# Mutations in a helical minibinder directed at a bacterial acylphosphatase

An arginine just beyond a glycine-rich loop was the most distinctive residue of the site on the target, a bacterial acylphosphatase. The binder was a helical miniprotein of 87 residues. All structures and mutational effects described here were computed, and none was measured experimentally.

Target sequence: MNQTNIIGVKVLILGKVQGVGYRQWTVRKARELGLKGWVRNLSNGHVEATFEGEKNIIEQMIKSCHTGPSNARVTEVIVKTKTPDFLEGFEIKFDG

Starting binder sequence: MSEEEKIRRLKEIARRIYRRFSPYFSEEQREELERAIYNPEYTIDELFDVAEQHLEFLLRYFRERGEKVLLEAAREILKEVKKIEEQ

Predicted starting complex, target first:
Amino acid sequence: MNQTNIIGVKVLILGKVQGVGYRQWTVRKARELGLKGWVRNLSNGHVEATFEGEKNIIEQMIKSCHTGPSNARVTEVIVKTKTPDFLEGFEIKFDG
Amino acid sequence: MSEEEKIRRLKEIARRIYRRFSPYFSEEQREELERAIYNPEYTIDELFDVAEQHLEFLLRYFRERGEKVLLEAAREILKEVKKIEEQ
Repeated sequence: MNQTNIIGVKVLILGKVQGVGYRQWTVRKARELGLKGWVRNLSNGHVEATFEGEKNIIEQMIKSCHTGPSNARVTEVIVKTKTPDFLEGFEIKFDG
Repeated sequence: MSEEEKIRRLKEIARRIYRRFSPYFSEEQREELERAIYNPEYTIDELFDVAEQHLEFLLRYFRERGEKVLLEAAREILKEVKKIEEQ
């Protein structure tokens, strides 16, 4: 394992956050920041994401999640640490 | 592919989703899809998000009911959307 500074977080985003381009915004922003992980819609109306990367970059991403895309209305961002899975990209996750 | 071409293709796909699957949506779902098709102020991200959300609903809906032909039809459209999104 060659990446000793990589951490992971799971993030839950609450508010008016589905159908407003939040997942697409998340993919673009996470890729710009070099973060790995995924984002998905939950059936309860929330958005859920994971981010893997350096701590300072993850903190920047979390701050951005409080705003999101222009038509999102984020009411809460809940963050928990998680063990990284060392994912290779950042994608929208679908149940298929 | 340019952003303008992506928007054009997405609106065509949204119309196909509406025409083919309208009976399975709630009134609220139909109205949202109509807004995506006809409101010129929808951003490209909003178009992708709405289309994918509707298709994800259809996948769950048809899977739960054993509707194999309809399930595969929705899967194929989702593949089209994802292909456009990654270009």

In the starting model, binder helix 3 lay against this arginine, Arg23, and the target loop from Gln18 to Gly21. Helices 3 and 4 also reached the target's C-terminal tail, Phe94 to Gly96. Each variant was made from the running best binder and compared with it.

## Asp49→Leu

Asp49, in binder helix 3, hydrogen-bonded to the target backbone from Gly19 to Tyr22 and formed a salt bridge with Arg23. Leucine was predicted to destabilize the complex severely and was discarded. No reliable binding mode emerged, probably because a hydrocarbon side chain cannot replace a carboxylate held by backbone amides and a positive charge.

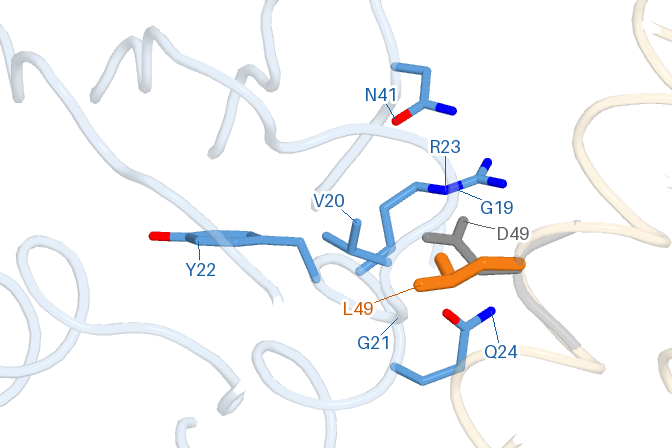
Asp49→Leu is overlaid on the earlier pose, with the old side chain in gray, the new one in orange, and target residues Gly19 to Gln24 and Asn41 in blue. Here and below, any dashes link polar atoms that lie close in one sampled model; some don't hold up in repeat predictions, and the text doesn't count them.

## Gln53→Tyr

One turn along helix 3, Gln53 hydrogen-bonded to target Gln18. Predicted binding was weaker with tyrosine, and the starting design was retained. The ring only grazed target Gln18, Arg23 and Asn41, and binder Glu86 lost its salt bridge to target Arg31. Tyrosine apparently gave up a hydrogen bond without gaining useful packing.

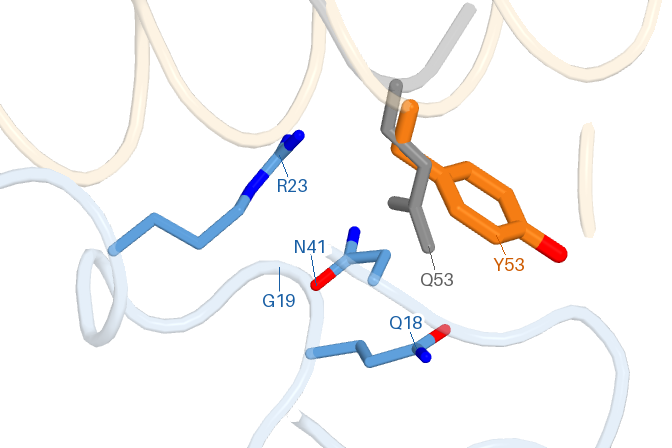
Gln53→Tyr is shown with target Gln18, Gly19, Arg23 and Asn41.

## Glu34→Leu

Glu34, in binder helix 2, made no persistent contact with the target. The mutation was predicted to be beneficial, and this variant became the running best. Leu34 did not engage the target either, and the salt bridge from binder Glu86 to target Arg31 disappeared, so the contacts did not explain the gain.

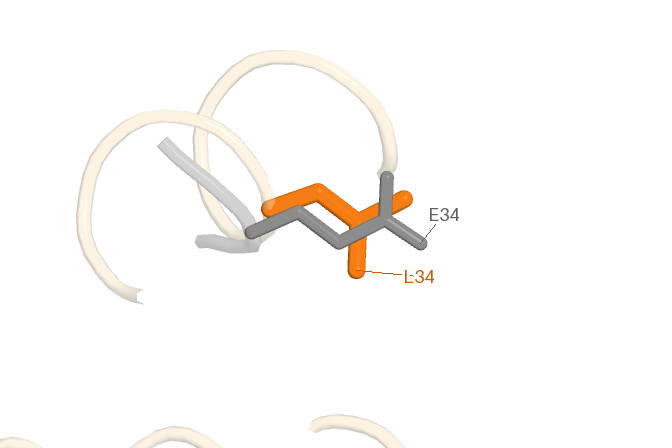
Glu34→Leu is shown with no target residue close enough to draw.

## Glu85→Gln

From binder helix 4, Glu85 hydrogen-bonded to target Gln24. Its amide counterpart was predicted to be deleterious and was not kept. Gln85 merely brushed target Gln24 and Ile92, while binder Arg63 and Arg75 lost their hydrogen bonds to the backbone of target Gly96. The neutral amide may have been a poorer acceptor for Gln24 than the carboxylate.

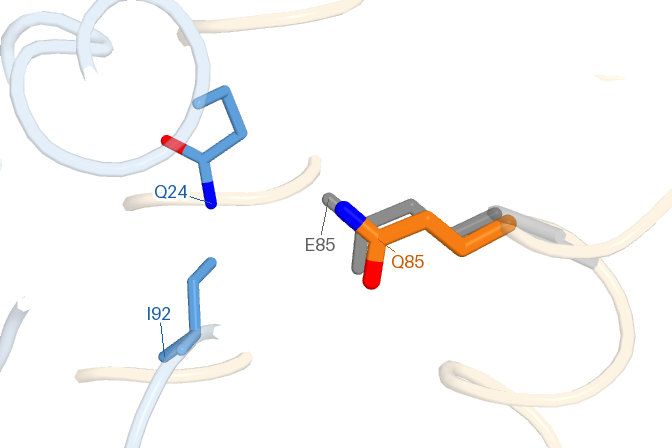
Glu85→Gln is shown beside target Gln24 and Ile92.

## Glu46→Asp + Asp49→Tyr + Glu56→Tyr + Lys82→Pro

Binder Glu46 contacted target Val20 and Asn71, Asp49 held the glycine-rich loop, Glu56 paired with target Arg23, and both Glu56 and Lys82 lay against target Phe94. Together the mutations made predicted binding far weaker, and they were dropped. The binder could not be placed reliably. Losing Asp49 might have sufficed, although proline could also have disrupted helix 4.

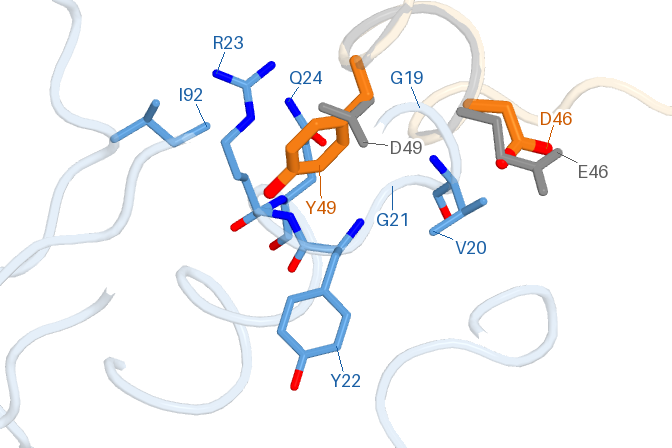
Asp49→Tyr and Glu46→Asp are overlaid on the earlier pose, with target Gly19 to Gln24 and Ile92.

## Arg63→Gln

Arg63, late in binder helix 3, hydrogen-bonded to the backbone of target Gly96. Glutamine was predicted to destabilize the complex, leaving the running best unchanged. Gln63 had no lasting target contact, and binder Arg75 also lost its bond to Gly96. The shorter, uncharged side chain probably held the end of the target chain less well.

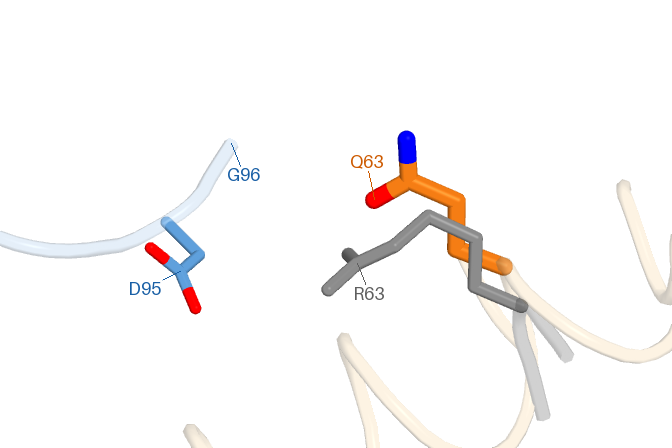
Arg63→Gln is shown with target Asp95 and Gly96.

## Asp45→Lys + Glu52→Met + Glu56→Asp + Leu59→Phe

In binder helix 3, Asp45 and Glu56 formed salt bridges with target Arg28 and Arg23, respectively, Glu52 hydrogen-bonded to target Gln24, and Leu59 rested on target Gly96. The combination was predicted to be strongly deleterious and was rejected. Its placement on the target was uncertain. Charge reversal near Arg28 and the loss of polar contacts were plausible causes, but no mutation was tested alone.

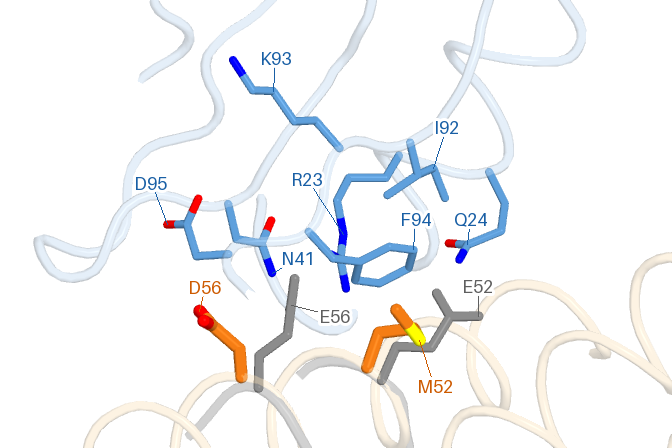
Glu52→Met and Glu56→Asp are overlaid on the earlier pose, with target residues including Arg23, Gln24 and Phe94.

## Leu59→Ile

Binder Leu59, which lay against target Gly96, was exchanged for its β-branched isomer. Predicted binding was stronger, and Ile59 was carried forward. It touched target Asp95 and Gly96 only lightly, and binder Arg63 lost its hydrogen bond to Gly96. That bond thus appeared dispensable here, and the contacts offered no clear reason for the improvement.

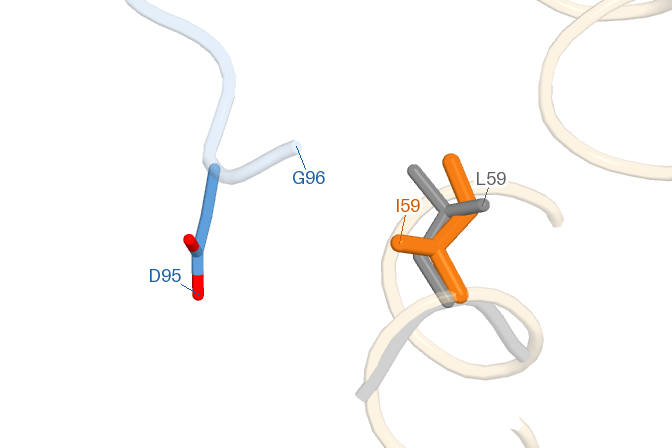
Leu59→Ile is shown beside target Asp95 and Gly96.

## Asp49→Trp

Binder Asp49 still engaged the target's loop backbone and Arg23. With tryptophan, predicted binding was much weaker, and the variant was set aside. No dependable model of the complex was obtained. The indole was probably too bulky for the loop and, like leucine, lacked the charge and acceptor atoms of aspartate.

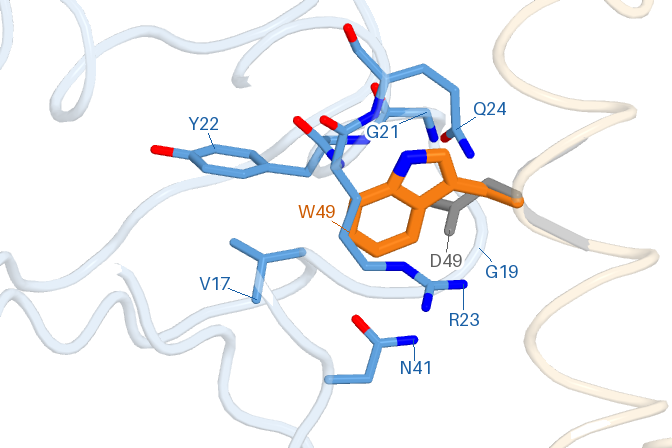
Asp49→Trp is overlaid on the earlier pose, with target residues including Gly19, Gly21, Tyr22 and Arg23.

## Gln53→Arg

Binder Gln53, the hydrogen-bond partner of target Gln18, was replaced by a longer, cationic residue. This was predicted to destabilize the complex greatly, so glutamine stayed. The variant had no well-defined docking arrangement. Repulsion from nearby target Arg23 may have compounded the loss of the glutamine contact.

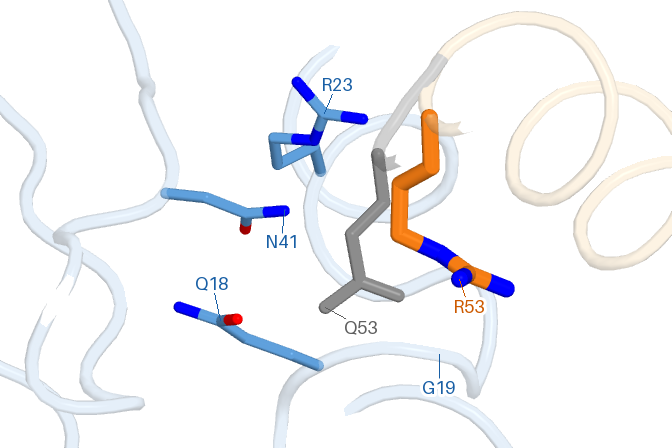
Gln53→Arg is shown with target Gln18, Gly19, Arg23 and Asn41.

## Arg35→Ala + Lys79→Glu

Neither Arg35 in binder helix 2 nor Lys79 in helix 4 contacted the target consistently. The pair of mutations was predicted to stabilize the complex and entered the running best. Both positions stayed out of the interface, but binder Glu56 gained a hydrogen bond to the backbone of target Asp95, binder Arg60 formed a salt bridge with Asp95, and Ile59 settled against target Gly96. A more negative binder may have suited this arginine-bearing surface, although the two contributions were not separated.

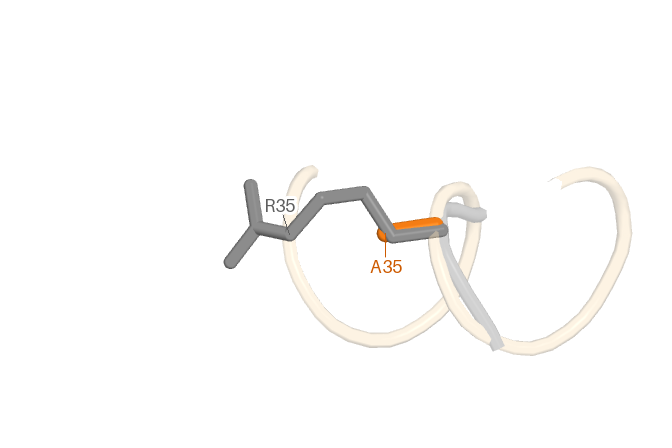
Arg35→Ala is shown with no target residue within drawing range.

## Val50→Ile

Val50, in binder helix 3, lay against target Gly19. Isoleucine was predicted to be neutral and was not adopted. It kept the same contact, suggesting that the extra methyl group was tolerated but found nothing further to bury.

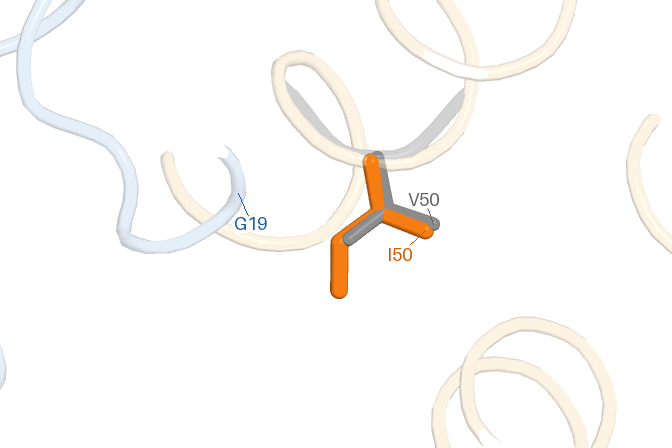
Val50→Ile is shown next to target Gly19.

## Ala14→Leu + Glu28→Lys + Phe48→Leu + Leu78→Phe

Binder Ala14 (helix 1) and Glu28 (helix 2) had no regular target partner, whereas Phe48 (helix 3) touched target Gln24 and Leu78 (helix 4) touched target Phe94. The set was predicted to be beneficial, and all four mutations were carried forward.

Leu48 and Phe78 kept their predecessors' partners, and binder Ile59 gained contact with Phe94 as Glu52 lost it. Backbone-mediated hydrogen bonds from binder Asp49 to target Arg23 and from binder Glu56 to target Asp95 disappeared. Better aromatic and aliphatic packing around Phe94 was a possible explanation, but no single mutation could be credited.

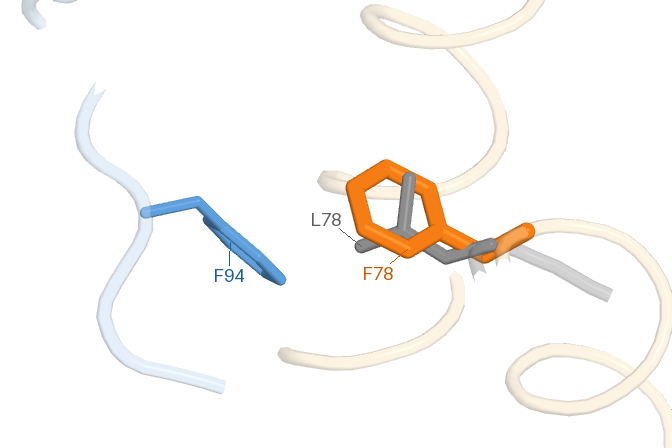
Leu78→Phe is shown with target Phe94.

## Asp49→Tyr + Val50→Ser + Gln53→Asn + Ile59→Phe

Binder Asp49, Val50 and Gln53 all engaged the glycine-rich loop, while Ile59 contacted target Phe94 and Gly96. Predicted binding became far weaker, and the running best was retained. The modelling gave no trustworthy orientation for the binder. Removal of Asp49 was again a likely cause, though the other mutations may have contributed.

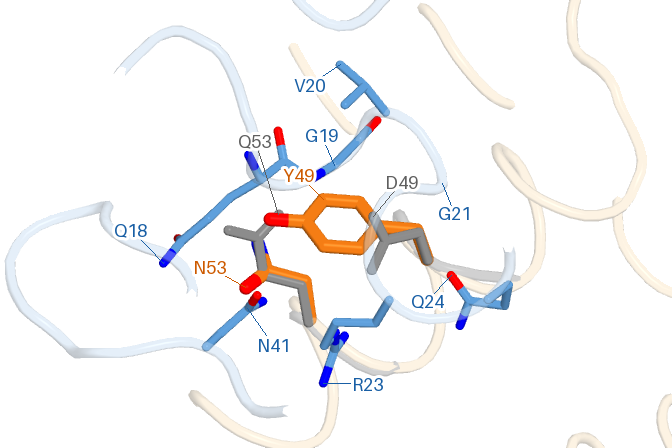
Asp49→Tyr and Gln53→Asn are overlaid on the earlier pose, with target residues including Gln18 to Gly21 and Arg23.

## Ile59→Asn

Binder Ile59 presented a nonpolar surface to target Phe94 and Gly96. Asparagine was predicted to be deleterious and was not kept. It made only glancing contact with target Asp95 and Gly96. Binder Glu52 and Lys82 regained contact with Phe94, and Glu56 its bond to the Asp95 backbone, but these apparently did not make up for the lost hydrophobic packing.

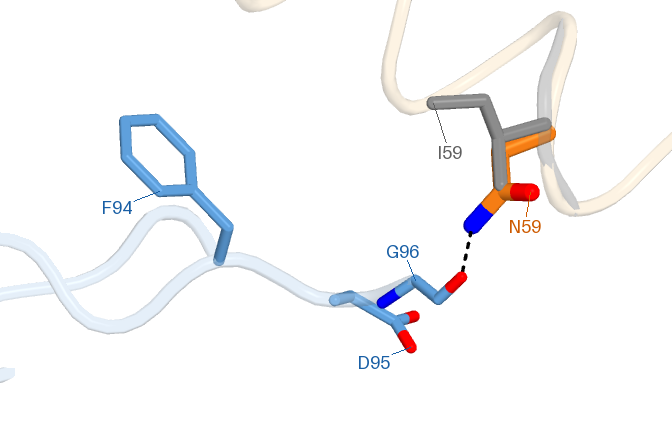
Ile59→Asn is shown with target Phe94, Asp95 and Gly96.

## Glu46→Arg

Early in binder helix 3, Glu46 touched target Val20 and hydrogen-bonded to Asn71. The charge reversal left predicted binding essentially unchanged, and glutamate was retained. Arg46 kept both partners and added a hydrogen bond to the backbone of target Gly19, but it also approached target Lys16. The new bond and the repulsion may have cancelled.

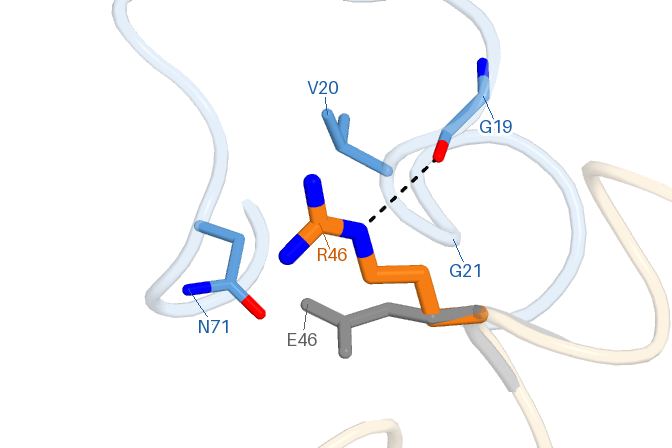
Glu46→Arg is shown with target Gly19, Val20, Gly21 and Asn71.

## Arg60→Asn

In the running best, Arg60 of helix 3 lay against target Phe94. Asparagine was predicted to destabilize the complex markedly and was rejected. Asn60 made no sustained target contact, and binder Ile59 also lost Phe94, although Glu52 regained it. The long arginine side chain probably helped enclose the ring in a way that asparagine could not.

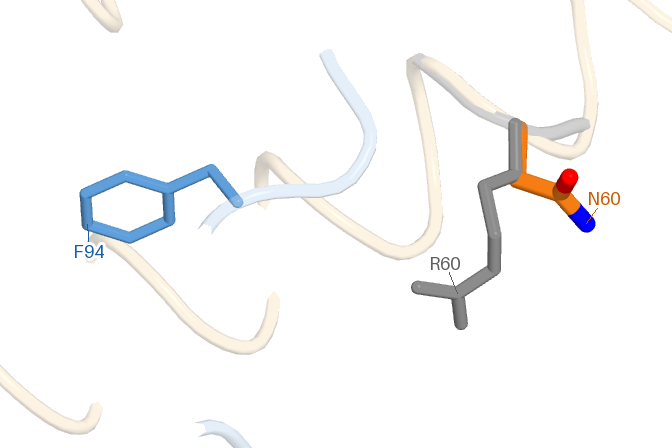
Arg60→Asn is shown beside target Phe94.

## The final design and the preferences of the site

The best design overall carried Ala14→Leu + Glu28→Lys + Glu34→Leu + Arg35→Ala + Phe48→Leu + Leu59→Ile + Leu78→Phe + Lys79→Glu. Its predicted binding was far stronger than that of the starting design, and its interface was modelled with confidence.

Final binder sequence: MSEEEKIRRLKEILRRIYRRFSPYFSEKQREELLAAIYNPEYTIDELLDVAEQHLEFLIRYFRERGEKVLLEAAREIFEEVKKIEEQ

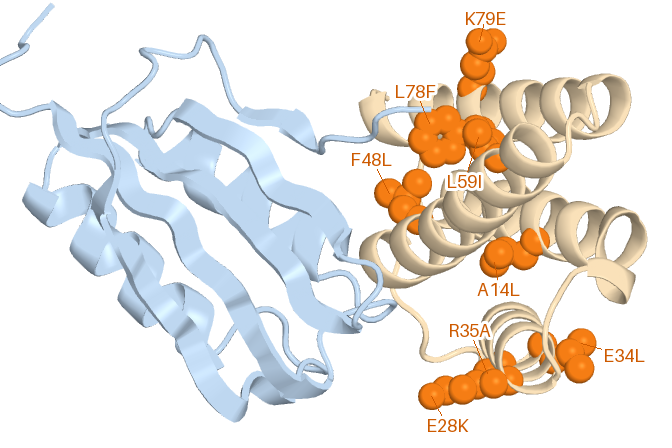
The final complex is shown with the target in pale blue, the binder in pale orange and side chains that differ from the start as orange spheres.

Above all, the predictions favored aspartate at binder position 49, where it met the target's loop backbone and Arg23. Around it they favored glutamine at 53 for target Gln18 and glutamate over glutamine at 85. The acids at 45, 52 and 56 complemented target Arg28, Gln24 and Arg23, although they were only mutated in combinations. At the target's tail, the predictions favored surrounding Phe94 with isoleucine at 59, the long side chain of arginine at 60 and possibly phenylalanine at 78.

Binder positions 46 and 50 tolerated the substitutions tried, and some predicted gains arose outside the interface. The changes to avoid, according to the predictions, were hydrophobic or aromatic residues at 49, tyrosine or arginine at 53, and neutral amide side chains at 59, 60 or 63.